# Side-chain edits in a minibinder against a bacterial tetratricopeptide repeat protein

A phenylalanine, flanked by a leucine and a methionine on one helix, stood out at this site on the target, a bacterial tetratricopeptide repeat protein. The 94-residue starting minibinder laid helices 1 and 4 against that patch and ran its C-terminal loop across neighboring helices. All structures and changes in binding were computed, and none was checked by experiment.

Target sequence: MGMRSMFSALVLAALLVPAPARAEPRDDARAQVEFGILMAQKGLWKEALYRWERAVQIDPTYAAAYNNLAVAYEHAGAFGKARQAYERALELEPTNVQIEQNYDLFREINDRAHSSSTR

Starting binder: MDVDEIIEIFLKANGLEDSVDAEKIRKAAAILVDPDSTEEEKEAAIEKLRKIFKGNEKLHDALVRLLSPIASGDDDDEFYSKYGRRLLSDDDDE

1. L66Q put an amide in place of binder Leu66, which rested on target Phe35, Leu38 and Met39 from helix 4. It was predicted to destabilize the complex severely. No reliable pose emerged, but a polar group probably suited this greasy patch poorly.

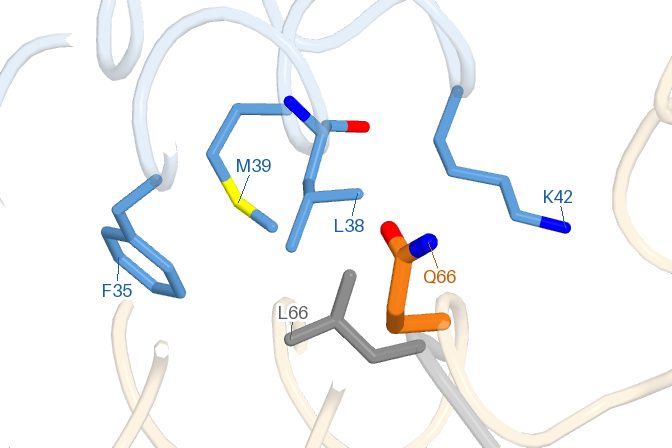
L66Q beside target Phe35, Leu38, Met39 and Lys42, with the old side chain gray, the new one orange and target residues blue. Only one of the repeated predictions is pictured each time, with dashes for its possible hydrogen bonds; the discussion ignores those that don't recur across predictions.

2. L66F offered the same three target residues an aromatic ring instead of leucine. The prediction was a less stable complex. The mutant could not be placed with confidence; since it remained hydrophobic, shape presumably mattered too.

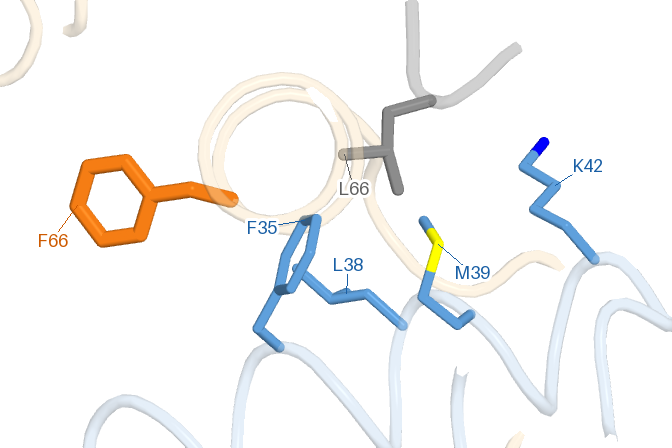
L66F laid onto the earlier pose, with target Phe35, Leu38, Met39 and Lys42.

3. L59Y enlarged binder Leu59, a helix 4 residue that only grazed target Arg51. This was predicted to destabilize the complex. The pose was uncertain, so crowding by the larger ring was only a guess.

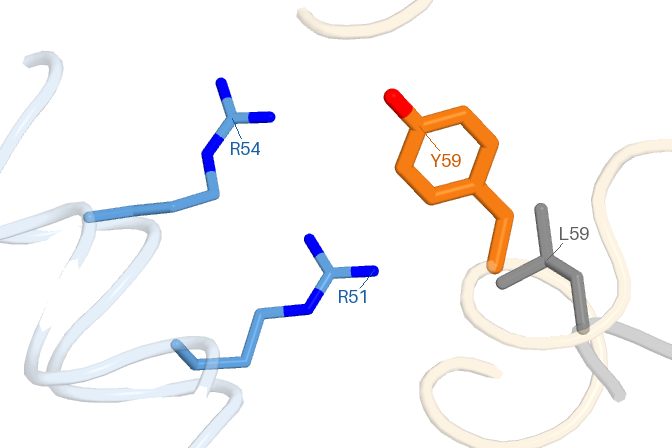
L59Y laid onto the earlier pose, near target Arg51 and Arg54.

4. L66E introduced a charge where binder Leu66 met target Phe35, Leu38 and Met39. Destabilization was predicted, with no trustworthy pose. Together, the three substitutions suggested a need for a nonpolar side chain of leucine's shape, though nothing explained why glutamine fared worst.

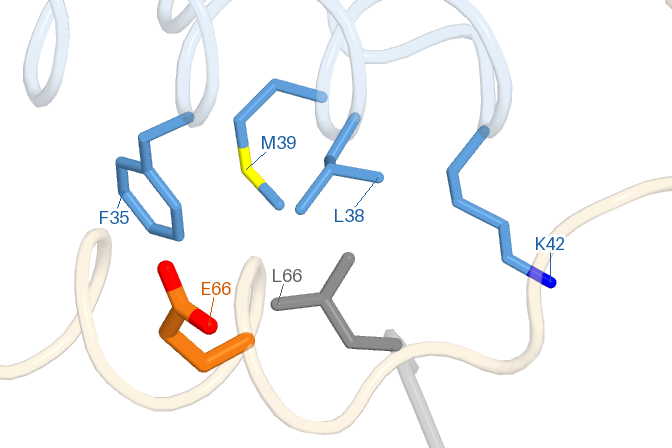
L66E laid onto the earlier pose, with target Phe35, Leu38, Met39 and Lys42.

5. R86S shortened Arg86 in the binder's C-terminal loop, which lay against target Gln98 and hydrogen-bonded through its backbone to target Asn67 and Asn102. The edit was predicted to destabilize the complex and left the pose unresolved. Serine could in principle make the same backbone bonds, so lost side-chain packing was a plausible cause.

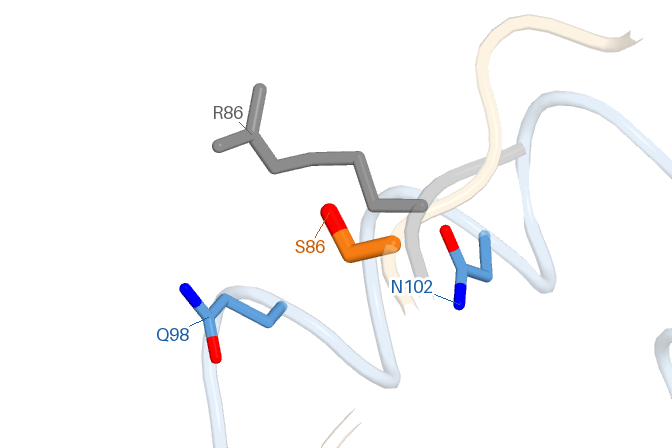
R86S with target Gln98 and Asn102.

6. I9A trimmed binder Ile9, which reached from helix 1 to target Glu34, Phe35 and Leu38. A large loss of complex stability was predicted. There was no dependable pose, but a lone methyl group likely left much of that surface uncovered.

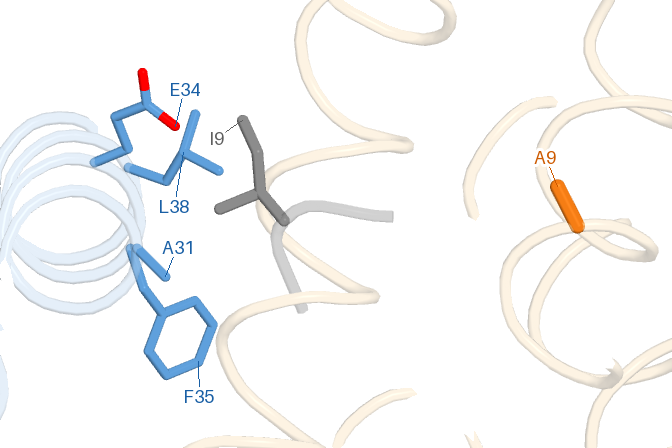
I9A laid onto the earlier pose, with target Ala31, Glu34, Phe35 and Leu38.

7. S68E placed an acid at binder Ser68, a loop residue that brushed target Lys42. Despite the possible charge pairing, it was predicted to destabilize the complex. Without a reliable pose, the cause stayed unclear.

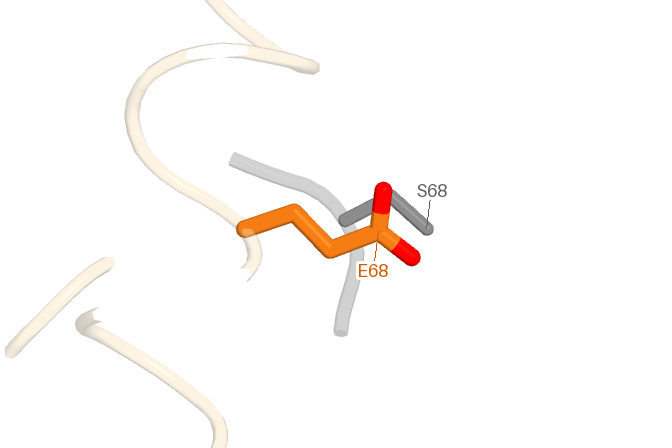
S68E, with no target residue close enough to draw.

8. E78D removed a methylene from binder Glu78 in helix 5, which had no lasting target contact. The mutant was predicted to stabilize the complex and replaced the starting design as the running best. Asp78 made no steady contact either, so the contacts did not explain the gain.

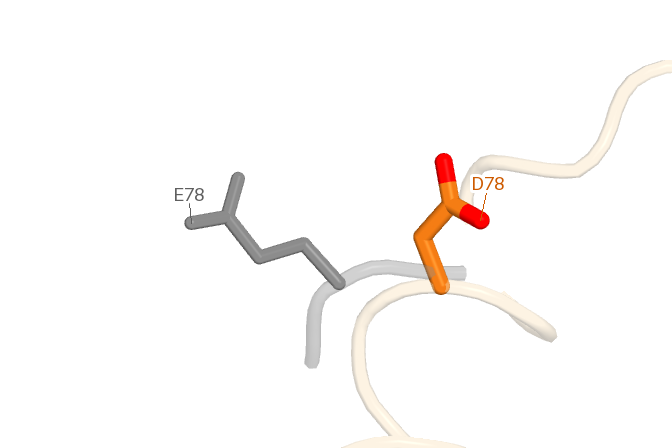
E78D, with no target residue in drawing range.

9. D76Y put an aromatic ring at binder Asp76, another helix 5 residue without a steady target partner. Stabilization of the complex was predicted, and the edit was carried forward with E78D. Tyr76 settled against target Leu38 and Gln41, probably burying surface that the short aspartate could not reach.

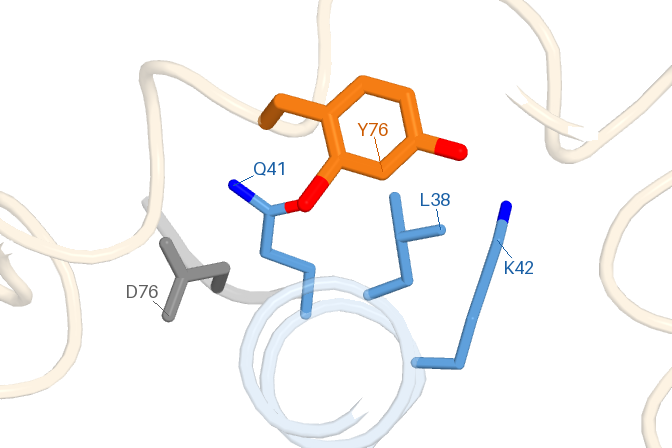
D76Y with target Leu38, Gln41 and Lys42, the old binder laid onto the new pose.

10. S89G removed the side chain of binder loop residue Ser89, which lightly touched target Arg30, Val33, Glu34, Ile37, Tyr62 and Ala64. It was predicted to destabilize the complex. Gly89 skimmed only target Ile37. Binder Tyr80 gained contacts with target Ala40 and Gln41, but binder Arg85 lost its salt bridge to target Glu74 and its packing against Val71 and Asn102. Glycine may have loosened the loop.

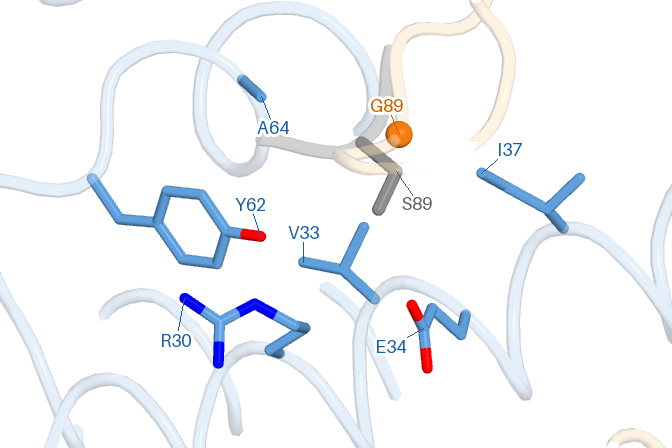
S89G with target Arg30, Val33, Glu34, Ile37, Tyr62 and Ala64.

11. D21A neutralized binder Asp21 in helix 2, which made no persistent target contact. The computed complex was strongly destabilized. Ala21 had no steady partner either, leaving the result unexplained by contacts; an effect on the binder's own fold was one possibility.

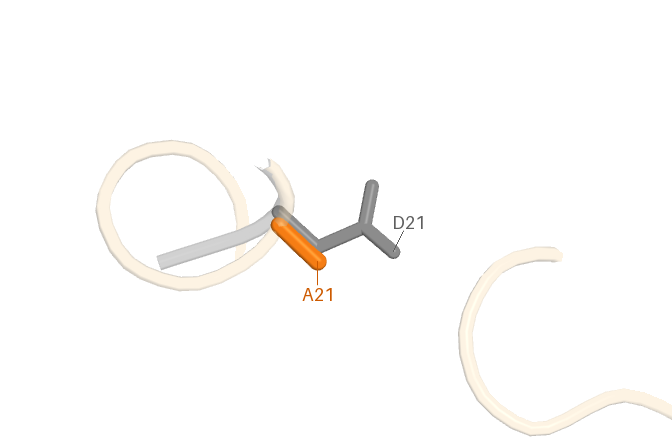
D21A, the old binder laid onto the new pose, with no target residue near enough to draw.

12. A62V added two methyl groups to binder Ala62, which sat against target Met39 in the helix 4 interface. This was predicted to stabilize the complex, and the mutant became the running best. Val62 kept target Met39 and also reached Phe35, likely filling a gap over the hydrophobic patch. Elsewhere, binder Tyr76 gained packing with target Ala40, and binder Arg85 with target Glu74.

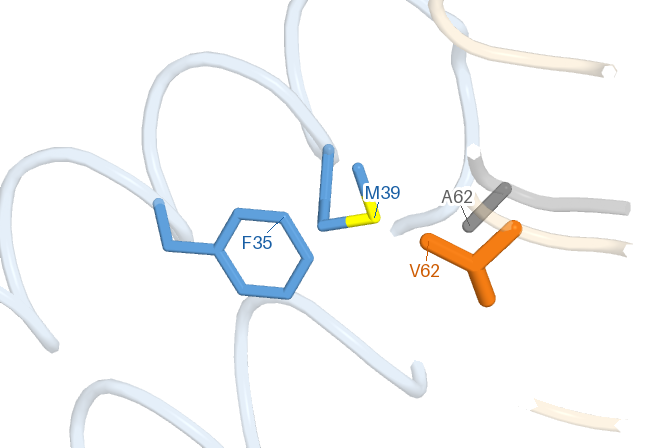
A62V with target Phe35 and Met39.

13. S89G was tried on the Val62 design, where binder Ser89 grazed target Val33, Glu34, Ile37, Tyr62 and Ala64. Here the predicted destabilization was large. Gly89 again brushed only target Ile37, and binder Tyr80 again picked up target Ala40 and Gln41. Hydrogen bonds were lost from binder Asp74 to target Trp45 and His75, and from binder Tyr76 to target Ala40. Both glycine mutants suggested that extra flexibility here disturbed contacts farther away.

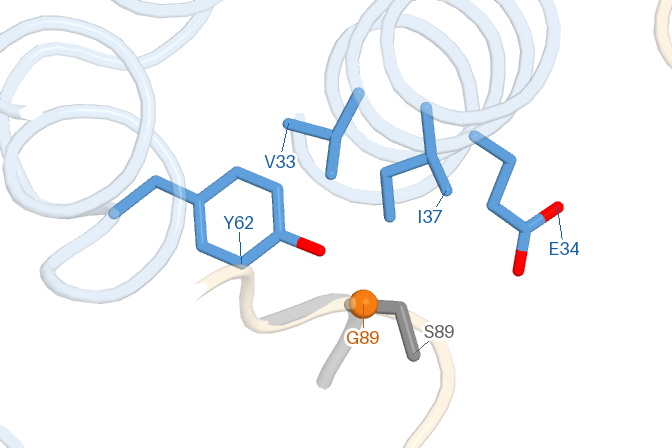
S89G with target Val33, Glu34, Ile37 and Tyr62.

14. Y76D restored aspartate at binder Tyr76, which by then leaned on target Ala40, Gln41 and Trp45 and shared a backbone hydrogen bond with Ala40. The reversal was predicted to destabilize the complex, so tyrosine stayed. Asp76 held no steady contact, binder Asp74 lost its bonds to target Trp45 and His75, and binder Phe79 came off that tryptophan. The ring apparently helped seat this whole stretch.

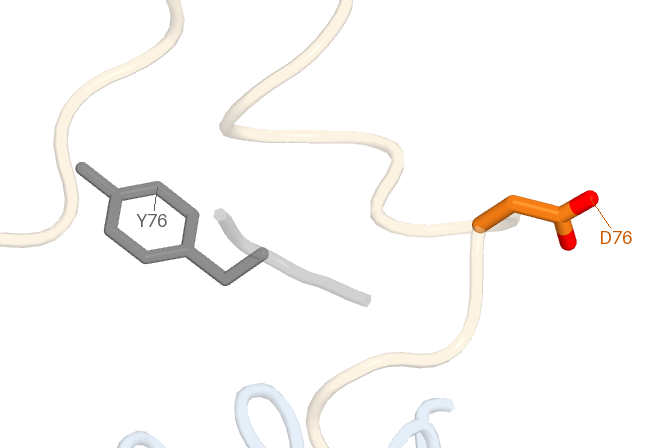
Y76D, the old binder laid onto the new pose, with no target residue close enough to show.

15. R65K kept the charge of binder Arg65, which lay against target Leu44 from helix 4. A less stable complex was predicted. Lys65 only skimmed target Lys42 and Leu44. Binder Asp77 and Tyr80 gained hydrogen bonds to target Trp45 and Gln41, respectively, but binder Asp74 and Tyr76 lost theirs. Arginine's reach and flat end group probably mattered beyond its charge.

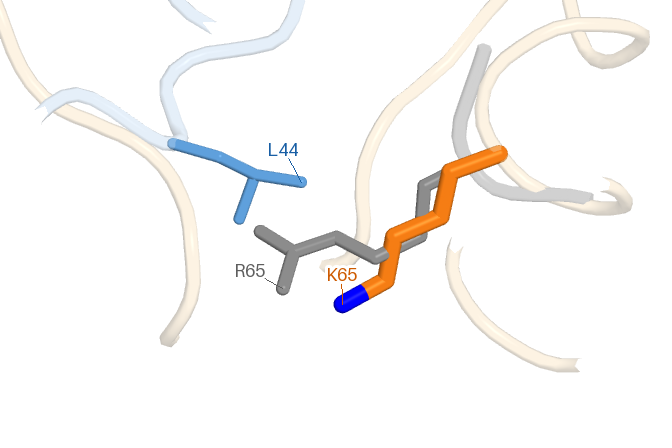
R65K with target Leu44.

16. I9M substituted an unbranched chain for binder Ile9, which covered target Glu34, Phe35 and Leu38. It was predicted to destabilize the complex. Met9 touched the same residues, but binder Val62 lost contact with target Met39. Taken with I9A, this suggested that both isoleucine's bulk and its stiffer, branched shape counted.

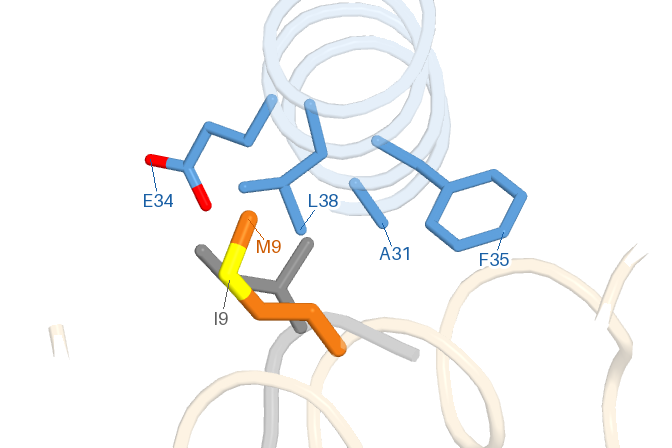
I9M with target Ala31, Glu34, Phe35 and Leu38.

17. N14E put a longer, acidic side chain at binder Asn14 in helix 1, a hydrogen-bond partner of target Arg51. The edit was predicted to destabilize the complex greatly. Glu14 formed a salt bridge with that arginine, and binder Met1 reached target Leu38, but binder Ala13 lost its backbone hydrogen bond to target Arg51. The new charge pair likely could not repay the disrupted hydrogen-bond geometry.

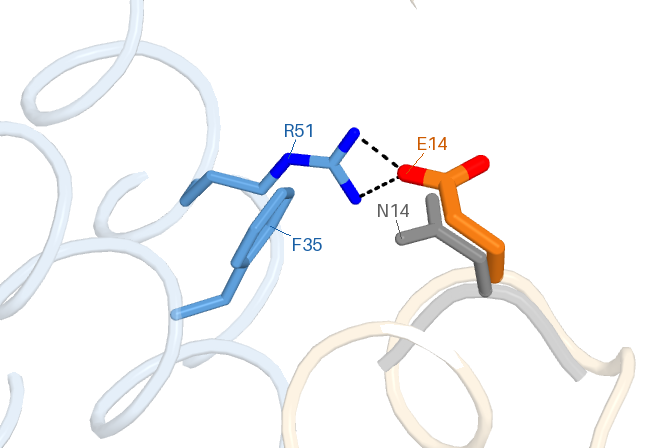
N14E with target Phe35 and Arg51.

The best design overall carried A62V, D76Y and E78D. It had a confidently modelled interface and was predicted to form a far more stable complex than the starting binder.

Final binder: MDVDEIIEIFLKANGLEDSVDAEKIRKAAAILVDPDSTEEEKEAAIEKLRKIFKGNEKLHDVLVRLLSPIASGDDYDDFYSKYGRRLLSDDDDE

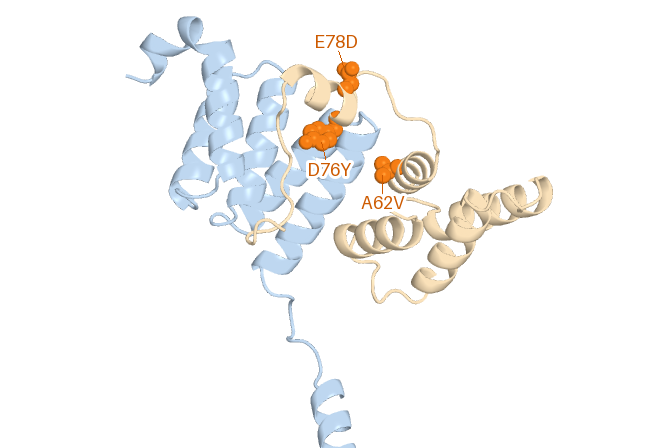
The whole final complex, with the target pale blue, the binder pale orange and side chains that differ from the start as orange spheres.

Against this target, the predictions favored closely fitted aliphatic side chains over Phe35, Leu38 and Met39: isoleucine at binder position 9, valine at 62 and leucine at 66. Around that core, they favored binder Tyr76 against target Ala40, Gln41 and Trp45, binder Arg65 against target Leu44, and neutral binder Asn14 at target Arg51. In the binder's C-terminal loop they preferred keeping Arg86 and Ser89, and they favored binder Asp21 and Asp78 for reasons the contacts did not reveal.

The changes to avoid in the binder, by the same predictions, were polar or aromatic residues at 66, a smaller or more flexible chain at 9, tyrosine at 59 and glycine at 89. Glutamate at 14 or 68 was also disfavored, even with a positive target residue nearby.